The starting design is a 74-residue helical minibinder against a substrate-binding domain-containing protein from Thiomicrorhabdus.

Target: MSSLFALCISAFILCSPVRADDILLLCNLNSASPITLSSQQLKRIYTMKTRVWSDGTPITVFTLQTSDPVHKLFTQKLLKTNIYQLDRIWNRLTFSGQGRPPIILDTEEEMLANLKETPGAIGYLSGEIDSSKDLHPIQIREP

Starting design: HPIYDRLNDEVKKISRRRVEDAGIPITEDDLQEQVDDAVGLVSLAEAPSEDNFDKLVSIAVDLAVDKVKELAAQ

The predicted pose of the binder on its target:
């Protein structure tokens, strides 16, 4: 009888999935309504092809380090590319002088702090945040 | 990572020829953008190796060229 309880606990732990909605995409804009982007619009922002918001505010792009699991999930699920291809794109921008590669941050705490203090910032976190006046979730419109 | 660089370069070369043959004007920057998107998608679905290289090139070229044609029709 006691061994059945142990098996149930083990099965519960193994059945805890990582959900794609655990990545929260955020921006710092003074907007009254939710912001929606297509997957292609998000790709253009993160590859520096789109450099201003529709209101003219410059976009400041933050990422976590390439080794961070949250960055891997963001790249795979939202940008729909692999980390090596993304690094190639950012290196090309740096060497060509055509743009500013994203600002790389060490932790999600740094990500949240930099998002709050930087008008026009975009970034991501795992999980949910407490509401902030200037931080807005971005919805990704699927085709 | 050498195989990713080779994949991107080969896809770009073939895609440029096909776009030029179709008479569609495109800048090098816009072509590179579509090639990057296609290679990223294809290599996410299947990790590049010497065994699948030609297959991945073919798929990525079709994706990139189709996207270029789609954008030109808008």
């Amino acid at each position: 009888m006691s061994s059945l309880f142990a098996l149930c606990i083990s099965a519960f732990i193994l059945c805890s999935p990582v959900r794609a909605d655990d990545i929260l995409l955020l921006c710092n804009l003074n907007s009254a309504s939710p912001i929606t982007l297509s997957s292609q619009q998000l790709k253009r922002i993160y590859t520096m092809k789109t450099r201003v918001w529709s209101d003219g505010t410059p976009i400041t792009v933050f990422t976590l380090q390439t080794s961070d699991p949250v960055h891997k999930l963001f790249t795979q699920k939202l940008l729909k590319t692999n980390i090596y291809q993304l690094d190639r794109i950012w290196n090309r921008l740096t060497f060509s002088g055509q743009g500013r590669p994203p600002i790389i941050l060490d932790t999600e705490e740094e990500m949240l702090a930099n998002l709050k203090e930087t008008p026009g910032a975009i970034g991501y976190l795992s999980g949910e945040i407490d509401s902030s006046k200037d931080l807005h979730p971005i919805q990704i419109r699927e085709p | 990572h050498p195989i990713y660089d080779r994949l991107n370069d080969e896809v770009k070369k073939i895609s440029r020829r096909r776009v030029e043959d179709a008479g569609i004007p495109i800048t090098e920057d816009d072509l590179q953008e579509q090639v990057d998107d296609a290679v990223g998608l294809v290599s996410l679905a299947e990790a590049p190796s010497e065994d699948n290289f030609d297959k991945l090139v073919s798929i990525a070229v079709d994706l990139a060229v189709d996207k270029v044609k789609e954008l030109a029709a808008q």

All structures and outcomes here are computed, not measured, with each effect drawn from comparing predicted interfaces.

Residues are the binder's unless marked as the target's. H1 and helix 1 lie against target N82, Y84 and R88. Helix 2 pairs acidic side chains with target R44 and R92, rests V39 on target Q85, and reaches target Q76, K80 and T81. This design is our current lead.

## Design 1: N8->R

N8, in helix 1, leans on target R88. Is the binder predicted to be worse after N8->R than the current lead?

Prediction: Yes, far worse. No reliable pose emerges, perhaps because the new arginine repels the target's.

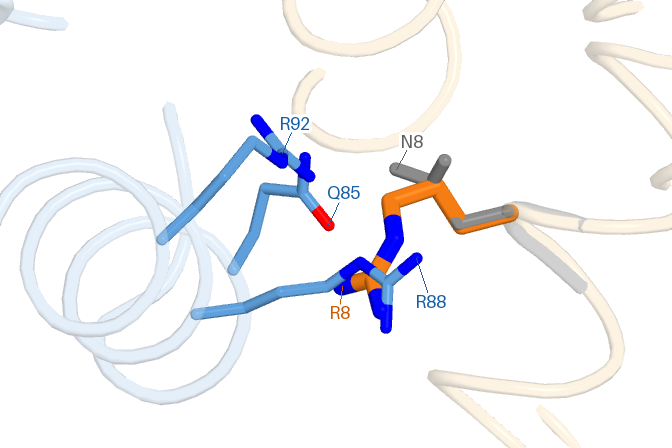
N8->R overlaid on the earlier pose, with the old side chain gray, the new one orange, and target Q85, R88 and R92 blue. Dashes in these pictures mark polar contacts in a single prediction; the description keeps to bonds found in a majority of the models.

## Design 2: E33->R

E33, in helix 2, forms a salt bridge with target R44 and touches target K49. Does E33->R strengthen predicted binding?

Prediction: No, binding weakens sharply. The binder's placement becomes uncertain. Reversing the charge probably turns attraction into repulsion.

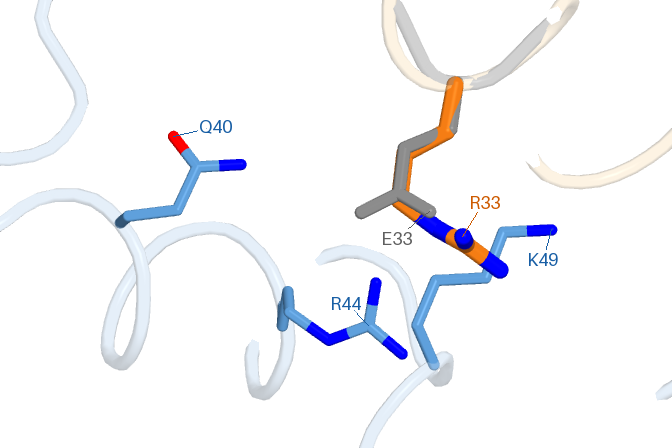
E33->R overlaid on the earlier pose, with target Q40, R44 and K49.

## Design 3: N8->E

Return to N8, beside target R88. What is your verdict on N8->E: tighter, looser or the same predicted binding?

Prediction: Much looser. Despite the complementary charge, no dependable pose appears. Since both charges fare badly, asparagine's compact, neutral amide may be what matters.

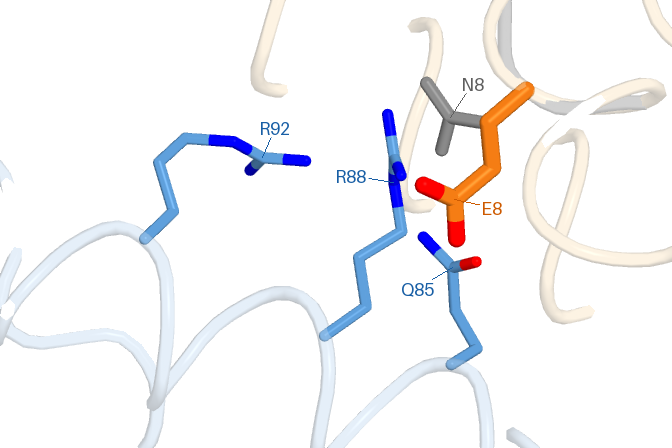
N8->E overlaid on the earlier pose, with target Q85, R88 and R92.

## Design 4: D36->Y

D36, in helix 2, hydrogen-bonds to target Q85, touches target I89 and pairs with target R92. Can you tell whether D36->Y damages the modelled interface?

Prediction: Yes, binding likely suffers badly. The complex has no clear arrangement. Tyrosine removes the charge and may crowd the site.

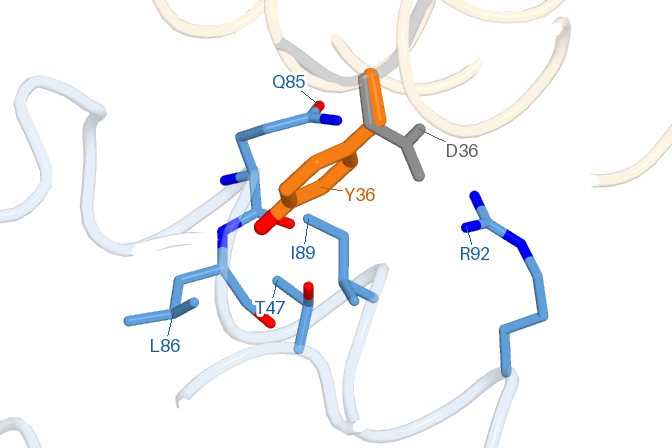
D36->Y overlaid on the earlier pose, with target T47, Q85, L86, I89 and R92.

## Design 5: D36->I

Take the same aspartate, between target I89 and R92. Should we expect a worse binder after D36->I?

Prediction: Yes, much worse. Again the pose is uncertain, suggesting that hydrophobic packing cannot replace the salt bridge.

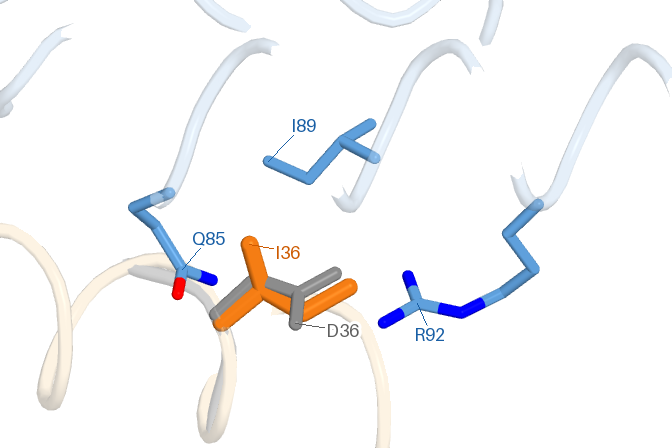
D36->I overlaid on the earlier pose, with target Q85, I89 and R92.

## Design 6: Y4->S

Y4, in helix 1, lies against target N82 and Y84. Does Y4->S bring stronger predicted binding?

Prediction: No, binding weakens greatly. The binder cannot be placed reliably. Serine is probably too small to replace the ring's packing surface.

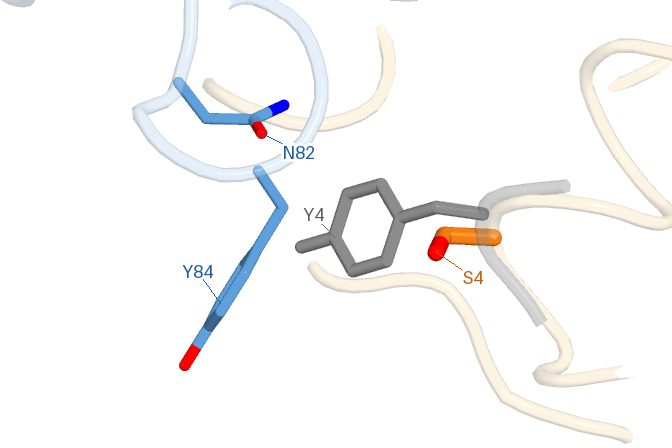
Y4->S overlaid on the earlier pose, with target N82 and Y84.

## Design 7: D29->S

D29, in helix 2, only grazes target K49 and Q98. Do you expect tighter, looser or the same binding from D29->S?

Prediction: About the same. S29 hydrogen-bonds to target K49, and S43 now meets target N82, but these contacts apparently add little. The mutation is not kept.

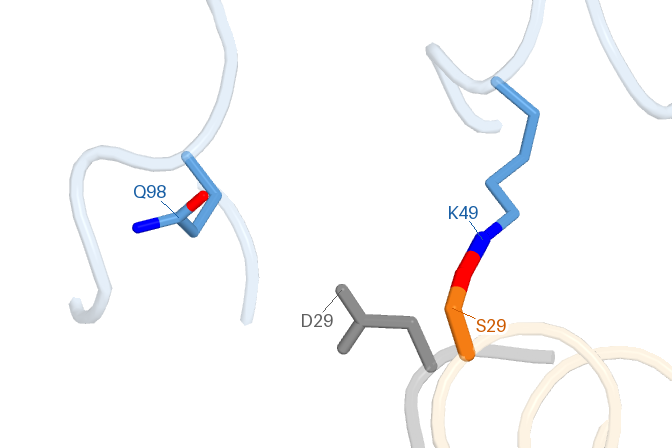
D29->S with target K49 and Q98.

## Design 8: Q32->K

Q32, in helix 2, rests against target R92. Would you say Q32->K harms the modelled interface?

Prediction: Yes, binding likely suffers severely. No trustworthy pose results, plausibly because lysine brings positive charge beside an arginine.

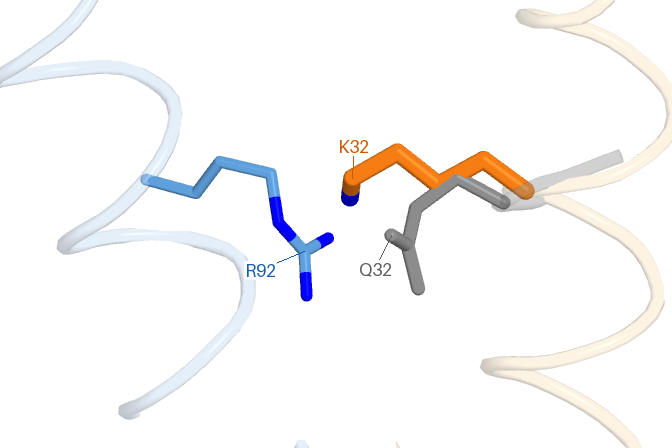
Q32->K overlaid on the earlier pose, with target R92.

## Design 9: A47->E

A47, in the loop after helix 2, has no consistent target contact. Is the binder predicted to be worse after A47->E?

Prediction: No, it binds far better, and this becomes the current lead. E47 only brushes target Y84, while hydrogen bonds from D36 to target Q85 and D37 to target Q40 disappear. These contacts do not explain the gain, though extra negative charge may suit this basic surface.

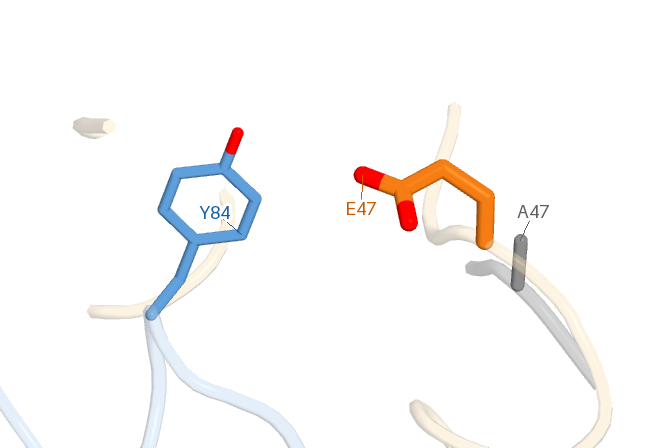
A47->E with target Y84.

## Design 10: D37->N

In the current lead, D37 of helix 2 lightly touches target Q40 and K43. Does adding D37->N strengthen predicted binding?

Prediction: No, binding weakens greatly. Yet N37 hydrogen-bonds to target Q40, and D36 regains its bond to target Q85. Losing the charge may outweigh both.

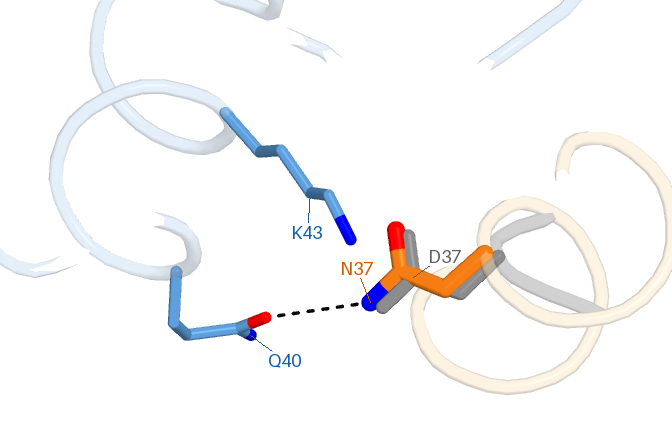
D37->N with target Q40 and K43.

## Design 11: E33->M

E33 now hydrogen-bonds to target Q40, besides contacting target R44 and K49. Your verdict on E33->M: tighter, looser or unchanged predicted binding?

Prediction: Far looser. No convincing pose is found. Methionine, like arginine earlier, cannot form the salt bridge with target R44, which probably explains both losses.

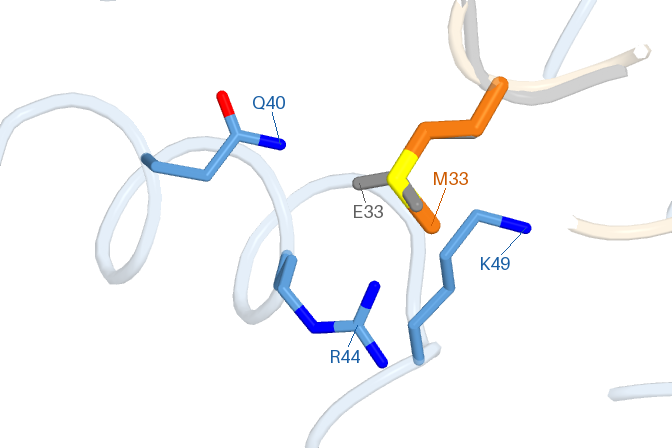
E33->M overlaid on the earlier pose, with target Q40, R44 and K49.

## Design 12: H1->I

H1, ahead of helix 1, sits against target Y84. Can you tell whether H1->I damages the modelled interface?

Prediction: Yes, binding likely suffers badly. I1 still touches target Y84, D36 gains a hydrogen bond to target Q85, and G40 bonds backbone to backbone with target N82. However, N8 loses a hydrogen bond to target Q85, and E33 leaves target K49. These mixed changes offer no clear cause.

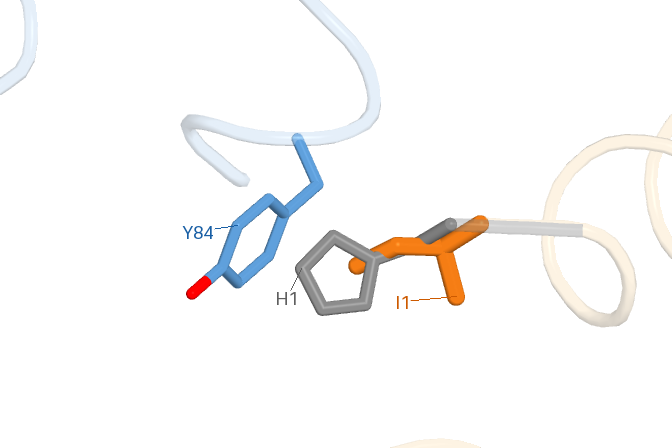
H1->I with target Y84.

## Design 13: L44->V

L44, in helix 2, nestles against target Q76, K80 and T81. Should we expect a worse binder after L44->V?

Prediction: Yes, far worse. Of those partners, V44 keeps only target T81. Hydrogen bonds from Y4 to target N82 and from D36's backbone to target Q85 also go. Valine seems too short to span the patch.

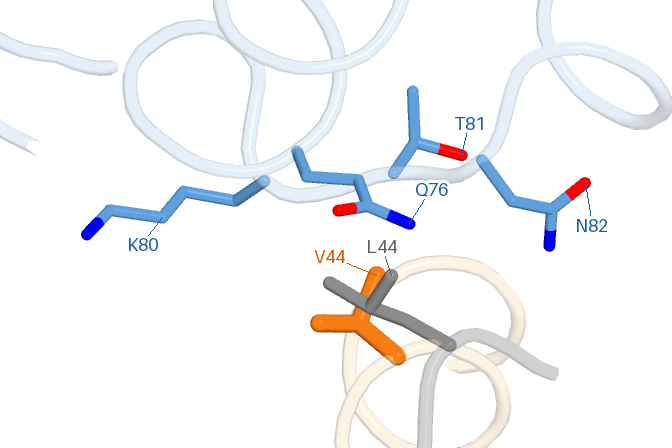
L44->V with target Q76, K80, T81 and N82.

## Design 14: D37->S

Consider D37 again, just within reach of target Q40 and K43. Does D37->S bring stronger predicted binding?

Prediction: No, binding weakens sharply. S37 merely grazes target K43, E33 leaves target K49, and D36 loses its backbone bond to target Q85. Both neutral replacements fare badly, suggesting that the charge matters.

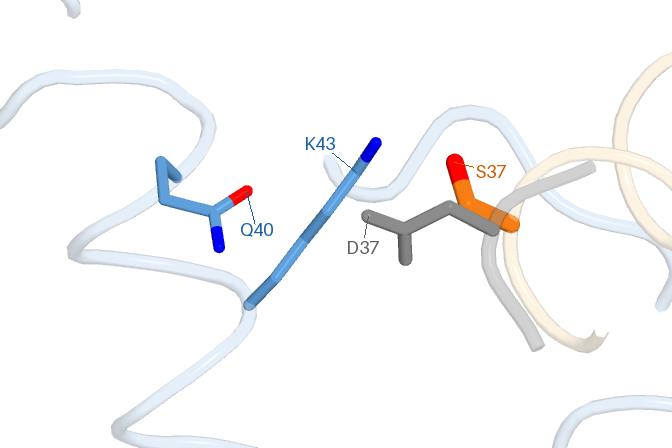
D37->S with target Q40 and K43.

## Design 15: D36->E

D36 pairs with target R92, touches target I89 and bonds through its backbone to target Q85. Do you expect tighter, looser or the same binding from D36->E?

Prediction: About the same, so the current lead stays. E36 preserves those contacts. Y4 now meets target Q85, and G40 and S43 engage target N82, while E33 leaves target K49. Unlike tyrosine and isoleucine, glutamate keeps the charge, which is probably why it is tolerated.

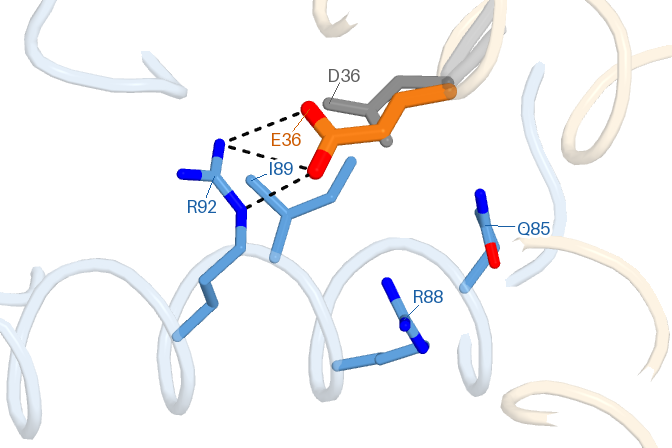
D36->E with target Q85, R88, I89 and R92.

## Design 16: I59->T

I59, in helix 3, makes no lasting contact with the target. Would you say I59->T harms the modelled interface?

Prediction: No, it likely benefits binding, and the mutation is kept. T59 does not engage the target either, so contacts leave the gain unexplained. An indirect effect on helix packing is possible.

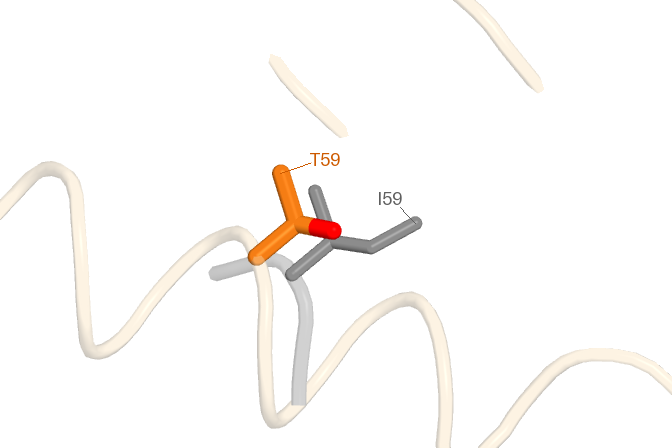
I59->T, with no target residue close enough to draw.

## What the predictions favor

The best design overall carries A47->E/I59->T and is predicted to bind far better than the starting design, with a confidently modelled interface.

Final design: HPIYDRLNDEVKKISRRRVEDAGIPITEDDLQEQVDDAVGLVSLAEEPSEDNFDKLVSTAVDLAVDKVKELAAQ

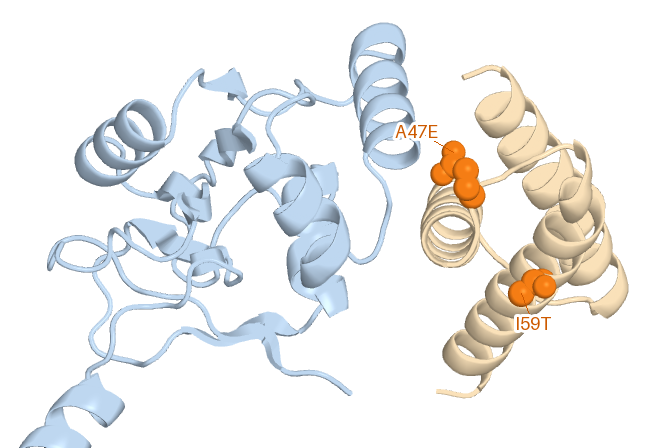
The final complex, with the target pale blue, the binder pale orange, and the A47->E/I59->T side chains as orange spheres.

The predictions favor an acidic face against this target's arginines: D5 and D9 at target R88, E33 at target R44, and aspartate or glutamate at position 36 beside target R92. D5 and D9 are supported by their contacts alone, since neither is mutated. Acidic residues are also preferred at 37 and 47, despite limited direct contact, and threonine is preferred to isoleucine at 59, away from the interface.

Around those charges, the predictions favor neutral amides at N8 and Q32, an aromatic ring at Y4, histidine over isoleucine at position 1, and leucine's reach at 44. V39 adds packing against target Q85 but is untested. They argue against positive charge at 8, 32 or 33, neutral replacements at 33, 36 or 37, and smaller side chains at 4 or 44.